The surface this binder covers is a largely hydrophobic stretch of helices, where leucines and aromatic rings lie beside a few charged side chains. It belongs to a CtsR N-terminal HTH domain-containing protein from Acidaminococcaceae, and the binder is an 85-residue helical minibinder.

The target sequence: MRNIADVIEQFIISELFANDEDSINVKRSQLAEKLSCAPSQITYTLTTRFTPDKGFEVESKRGNGGFIRIVRLPQERTPKKLSLPPQIESAEGMVDALVEHRMITMREGRLLSYFLSFLGDHVTEKDKEKMIVSAYQSLTKGA

The starting binder: GEEEEVEEAEKLFEEASDLAEEAYENKDPDEFFEFLEDEDNQIKLRKARKVLMKNASKRRLLIIFIFFVLLFKLMEIIREEKKKN

Predicted complex (target, then binder):
């Protein structure tokens, strides 16, 4: 069974990516009801997983209509220094790391894994890894 | 205008994503591969990549870049295999 904090985190990440926006507004009570969890579990997840050092800022004011605003910071989700995906033994492992570091959603990770599966033996594992690493480098090195 | 191009590119991105999911879940990639093999779709996908890379937030750029790198490689492989027919 997945940790409820993981469920909350992935839902918020999915909403941010689905709207292609750097922020969302959520009402703590509505989110808790939707995810069948206690509001305190929402608060815990926000304070531990949506922090500035992880690329997020959370604005939680009672006078803000009861909404919590979650903002993805401009220096973005790229790890502070692109530590290349560790020499994880496979391209699929690199995709999993992207999901784990909240660089992409779980659905997006599954899609990339499907593509890697379709590539099969037509592309070597090292070439699959290079394609993912070069995407990282292209986005961090500029342009 | 430009907003219409982004909307069209997003729809194509989603369509390709849906077809890939169906291909994997049904273990029947024929429809997805036919979509990728169509020359008109290939042109649209290259345009969509360009439009999305230019207009996406930095957060989305990573997934868009990886998605199209892998997708275009798959398109290349499909083309090569069809030549052997």
């Amino acid at each position: 069974m997945r940790n409820i904090a993981d469920v909350i985190e992935q839902f918020i990440i999915s909403e941010l990516f689905a709207n292609d926006e750097d922020s969302i507004n959520v009402k703590r009570s509505q989110l808790a009801e939707k995810l069948s969890c206690a509001p305190s579990q929402i608060t815990y997840t926000l304070t531990t997983r949506f922090t500035p050092d992880k690329g997020f800022e959370v604005e939680s004011k009672r006078g803000n209509g009861g909404f919590i605003r979650i903002v993805r910071l401009p220096q973005e989700r790229t790890p502070k220094k692109l530590s290349l995906p560790p020499q994880i033994e496979s391209a699929e492992g690199m995709v999993d790391a992207l999901v784990e570091h909240r660089m992409i959603t779980m659905r997006e990770g599954r899609l990339l894994s499907y593509f890697l599966s379709f590539l099969g033996d037509h592309v070597t594992e090292k070439d699959k890894e290079k394609m993912i690493v070069s995407a990282y480098q292209s986005l961090t090195k500029g342009a | 205008g430009e907003e219409e191009e982004v909307e069209e590119a997003e729809k194509l991105f989603e369509e390709a994503s849906d077809l890939a999911e169906e291909a994997y879940e049904n273990k029947d990639p024929d429809e997805f591969f036919e979509f990728l093999e169509d020359e008109d779709n290939q042109i649209k996908l290259r345009k969509a990549r360009k439009v999305l890379m230019k207009n996406a937030s930095k957060r989305r750029l990573l997934i868009i870049f990886i998605f199209f790198v892998l997708l275009f490689k798959l398109m290349e492989i499909i083309r090569e295999e069809k030549k052997k027919n």

The binder's fourth helix runs along target residues from Met103 to Leu139, while its first and second helices cover Arg107, Leu111, Tyr114, Phe115 and Phe118. Every structure here is computed, and the effect of each edit is inferred from a modelled interface rather than measured. Edits are always to the binder, and each variant is compared with the parent sequence, the best design so far.

What happens with R59E and R60K? Binder Arg59 touches the target's Phe17 and Arg72 and forms a salt bridge with Asp22, while Arg60 rests against target Asp20. Predicted affinity falls sharply, and no reliable pose emerges. Reversing a charge beside acidic target residues may be responsible, though the edits cannot be separated.

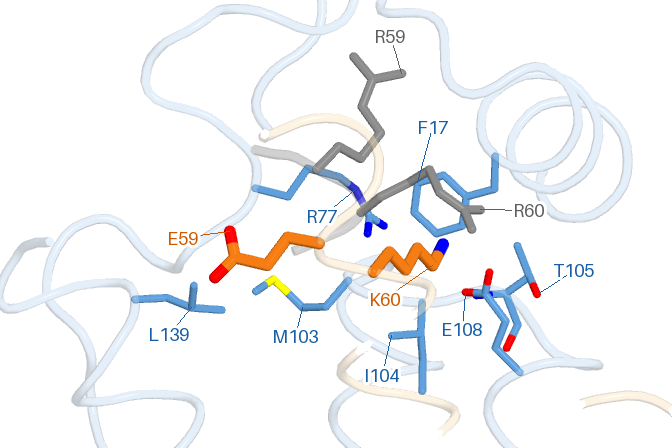
R59E and R60K laid onto the parent pose near target Phe17, Met103 and Glu108, with old side chains gray, new ones orange and target residues blue. Here and below, any dashes link polar atoms that lie close in one sampled model; the discussion ignores those that don't recur across predictions.

How do F32Q and E81F fare? Binder Phe32 lies against target Phe115 and Phe118, and Glu81 hydrogen-bonds to target His122. The calculation strongly disfavors the variant and cannot place it with confidence. Losing either the aromatic packing or the hydrogen bond could explain this.

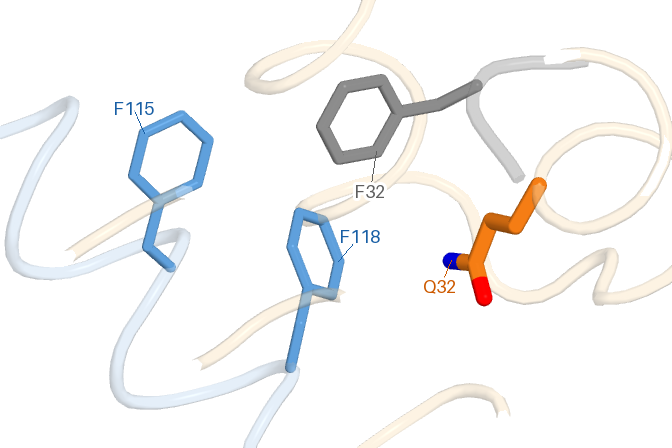
F32Q laid onto the parent pose, beside target Phe115 and Phe118.

What about S17T with F33R? Binder Ser17 touches target Leu111, and Phe33 touches Phe118. The pair is predicted to impair binding severely. With no trustworthy pose to inspect, it is unclear whether threonine's added methyl or the long, charged arginine is the trouble.

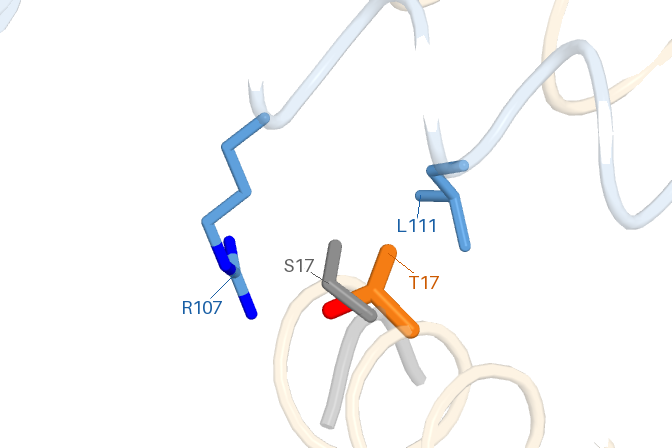
S17T with target Arg107 and Leu111.

Suppose the edits are R59Y and L62I? Binder Arg59 has its salt bridge to target Asp22, and Leu62 sits among Met103, Tyr136 and Leu139. Predicted affinity drops steeply, and the pose is again uncertain. Tyrosine removes the charge, while isoleucine branches closer to the backbone and may fit that pocket differently.

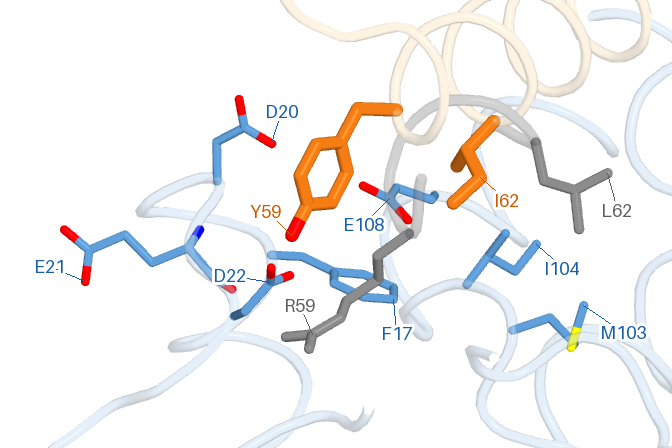
R59Y and L62I laid onto the parent pose, near target Asp20, Asp22, Met103 and Ile104.

What comes of L74I and I78V? Binder Leu74 contacts target Phe118 and Leu119, whereas Ile78 has no consistent partner. This variant is favored by the calculation and becomes the parent sequence. Ile74 keeps those contacts and adds Phe115, while Val78 still has no steady contact. A closer hydrophobic fit at 74 is plausible, although neither edit is tested alone.

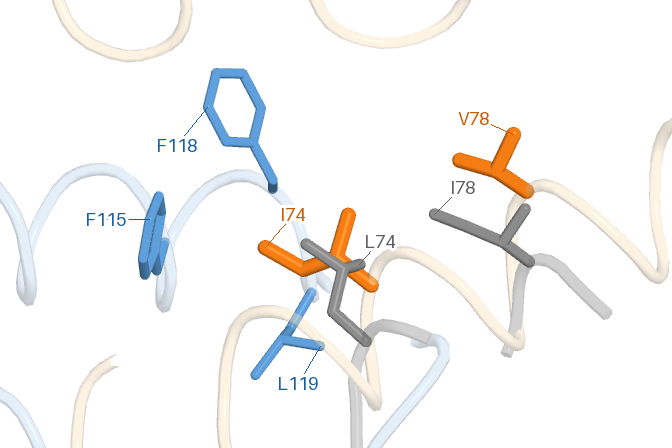
L74I and I78V with target Phe115, Phe118 and Leu119.

Where do R59L and I63V lead? Binder Arg59 now forms salt bridges with target Asp20 and Asp22, and Ile63 nestles against Ile104, Glu108 and Leu112. The calculation heavily disfavors the pair and finds no dependable pose. The lost charge, the smaller hydrophobic side chain or both may be to blame.

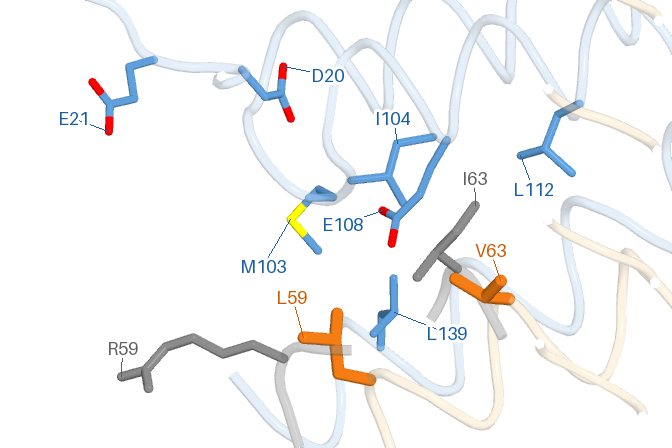
R59L and I63V with target Asp20, Ile104, Glu108 and Leu112.

What do E21L and F65R do? Binder Glu21 pairs with target Arg107 and touches Tyr114, while Phe65 rests on Ala135. Predicted affinity rises, and both edits are carried forward. Leu21 lies against target Arg107, Arg110 and Leu111, and Arg65 hydrogen-bonds to Ser138 and touches Leu139. Binder Ala20, Ala23 and Phe32 also gain contact with Tyr114. Arginine's long carbon chain offers a surface for packing, which may suit Leu21, but the new hydrogen bond could matter as much.

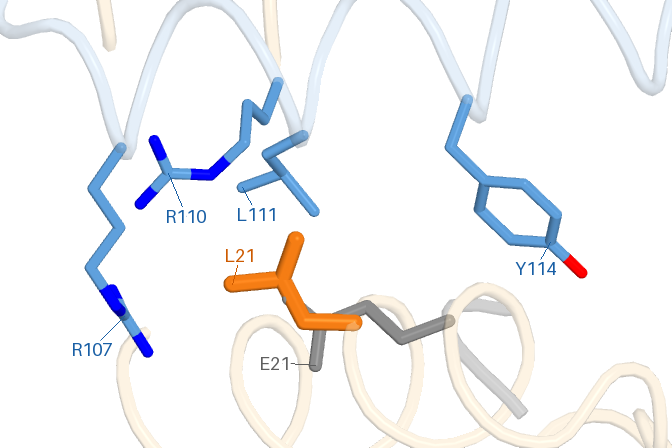
E21L with target Arg107, Arg110, Leu111 and Tyr114.

How does the interface respond to A20T and K73F? Binder Ala20 sits against target Tyr114 and Phe115, and Lys73 stretches along Leu119, Val123 and Met131. The edits are predicted to impair binding, so the parent sequence stays. Thr20 adds Leu111, but Phe73 loses Leu119, and binder Phe32 leaves Tyr114 and Phe115. Extra bulk at 20 may displace Phe32, or a rigid ring may follow the surface less well than lysine.

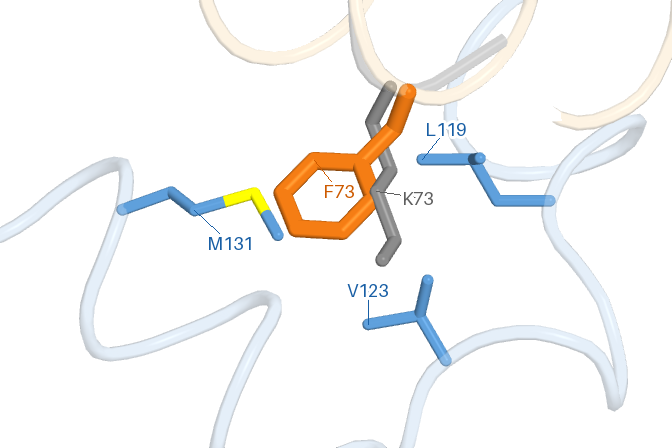
K73F with target Leu119, Val123 and Met131.

And A20I with V78A? Binder Ala20 has the same aromatic neighbors, and Val78 only grazes target Phe118. Predicted affinity falls. Ile20 reaches target Leu111, Phe115 and Phe118 but gives up Tyr114, and Ala78 has no lasting contact. Binder Phe32 again loses Tyr114 and Phe115, which suggests crowding around position 20.

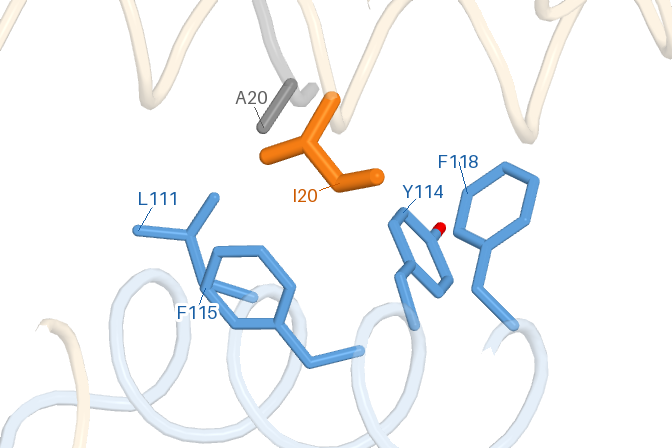
A20I with target Leu111, Tyr114, Phe115 and Phe118.

What follows from A20L and Y24W? Binder Ala20 and Tyr24 both touch target Tyr114, with Ala20 also on Phe115. This variant is strongly disfavored by the calculation. Leu20 adds Leu111 and Phe118 and Trp24 adds Ser117, yet binder Leu21 loses target Arg107 and Arg110. The larger side chains probably shift how the first helix sits, so additional contacts need not mean a better fit.

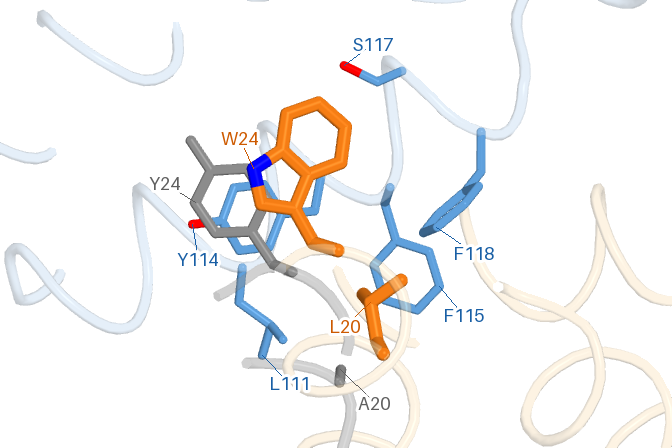
A20L and Y24W with target Leu111, Tyr114, Phe115, Ser117 and Phe118.

What is the effect of R59N and I66Y? In the current parent sequence, Arg59 only brushes target Arg72, Met103, Thr105 and Glu108, while Ile66 fits against Leu112 and Ile132. Predicted affinity falls a long way. Asn59 just grazes Arg72, and Tyr66 adds Leu98, Ala135, Tyr136 and a hydrogen bond to the backbone of Ile132. These contacts do not explain the loss, though the ring may be too large or the charge at 59 may be missed.

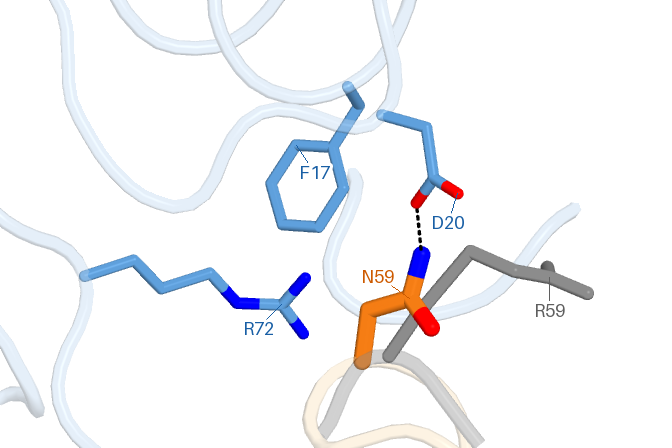
R59N near target Phe17, Asp20 and Arg72, with the parent binder laid onto the variant's pose.

How about L21E with R59K? Binder Leu21 lies on target Arg107, Arg110 and Leu111, and Arg59 has only glancing contacts. Predicted binding is essentially unchanged, and the parent sequence is kept. Glu21 recovers its salt bridge with Arg107 and its contact with Tyr114, while Lys59 has no regular partner. Position 21 seems to accept either chemistry, and lysine may suffice at 59 because it keeps the positive charge.

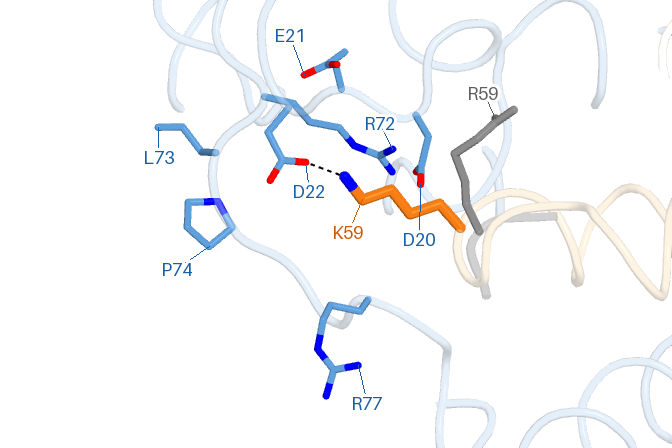
R59K with target Asp20, Glu21, Asp22 and Arg72.

What should we expect from Y24E and K58R? Binder Tyr24 leans on target Tyr114, and Lys58 has no steady contact. The calculation rates the variant about level with the parent sequence, which remains in place. Glu24 still touches Tyr114 and forms a salt bridge with target Arg110, while Arg58 pairs with target Asp20 and touches Ala143. Exposed salt bridges often gain little because water competes for the charges, which may apply here.

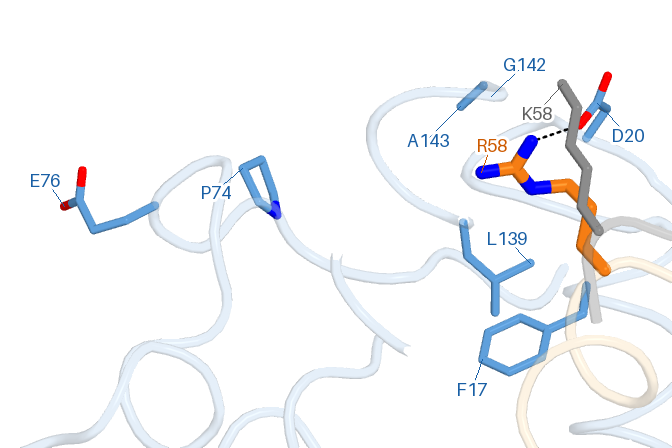
K58R with target Asp20, Glu76 and Ala143.

What of F33K and S57P? Binder Phe33 touches target Phe118, while Ser57, in the loop before the fourth helix, has no persistent contact at this stage. The pair is predicted to improve binding and joins the parent sequence. Lys33 still lies on Phe118, and Pro57 makes no steady contact. Binder Phe32 and Val78 settle onto Phe118 as Ile77 leaves it. Proline may stiffen the loop, or lysine may let its neighbors repack. The earlier loss with S17T and F33R therefore seems unlikely to stem from positive charge at 33 alone.

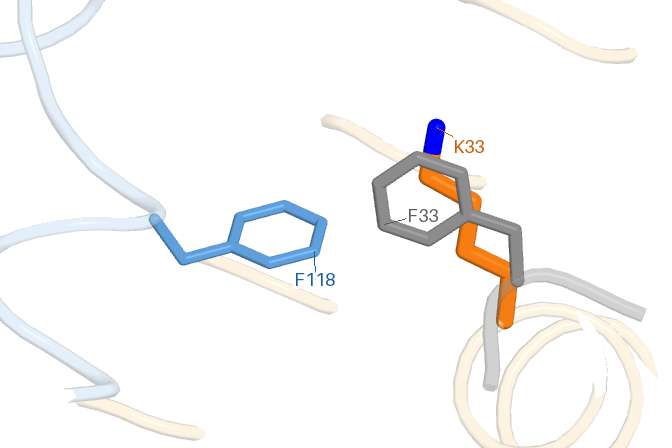
F33K with target Phe118.

How do A23M and L62A compare? Binder Ala23 touches target Tyr114, and Leu62 occupies the space among Met103, Tyr136 and Leu139. The calculation disfavors this variant. Met23 only skims Tyr114, and Ala62 loses Tyr136 and scarcely reaches Met103 or Leu139. An underfilled pocket is a likely cause, though methionine may also fit poorly.

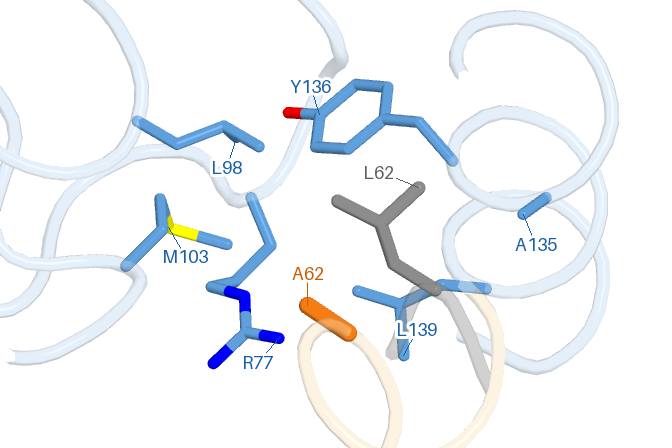
L62A with target Leu98, Met103, Tyr136 and Leu139.

What happens when K58R comes with V69P? Binder Lys58 now touches target Glu76, and Val69 rests on Met131. Predicted affinity holds about steady, and the edits are not adopted. Arg58 brushes target Arg77 and Ala143, and Pro69 loses Met131, while binder Leu62 gains Leu98, Ile104 and Ala135. Proline usually disturbs a helix, so the tolerance is surprising, but the repacking around Leu62 may compensate.

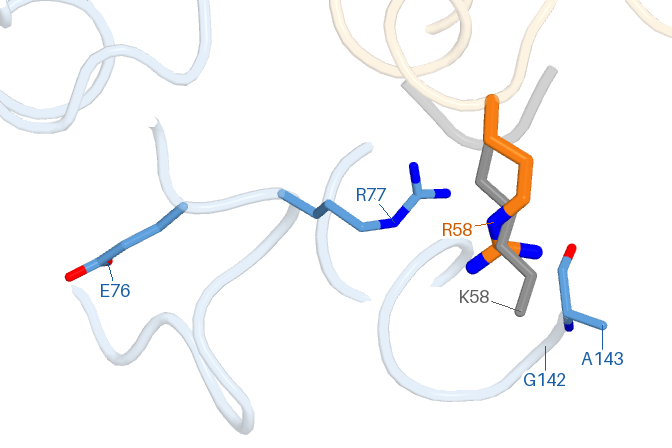
K58R with target Glu76, Arg77, Gly142 and Ala143.

The best design overall carries E21L, F33K, S57P, F65R, L74I and I78V. It has a confidently modelled interface and is predicted to bind far better than the starting binder.

Its sequence: GEEEEVEEAEKLFEEASDLALEAYENKDPDEFKEFLEDEDNQIKLRKARKVLMKNAPKRRLLIIRIFFVLLFKIMEIVREEKKKN

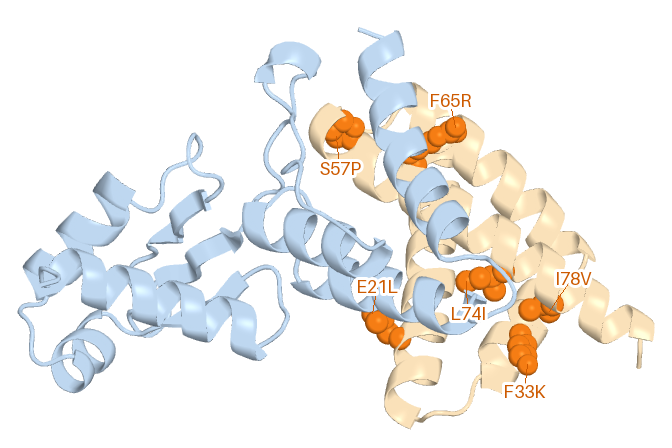
The final complex, with the target pale blue, the binder pale orange and side chains that differ from the start as orange spheres.

What, then, does this target want from a binder? The predictions favor a continuous hydrophobic face on the fourth helix: Leu62 against target Met103, Tyr136 and Leu139, Ile63 and Ile66 against Leu112, and Phe67, Leu70, Leu71 and Ile74 around Phe115. The binder's Lys73 lays its flexible chain along Leu119, Val123 and Met131. On the other helices, the favored designs keep a small Ala20 and an aromatic Phe32 against target Tyr114 and Phe115, with Asp18 pairing with Arg107.

The margins appear more forgiving, accepting leucine or glutamate at binder position 21, tyrosine or glutamate at 24, lysine at 33, proline at 57 and arginine at 65. Because all edits come in pairs, each preference is an inference. Within that limit, the predictions argue against enlarging Ala20, removing the positive charge at 59, shrinking Leu62 or Ile63, and putting aromatic rings at 66 or 73.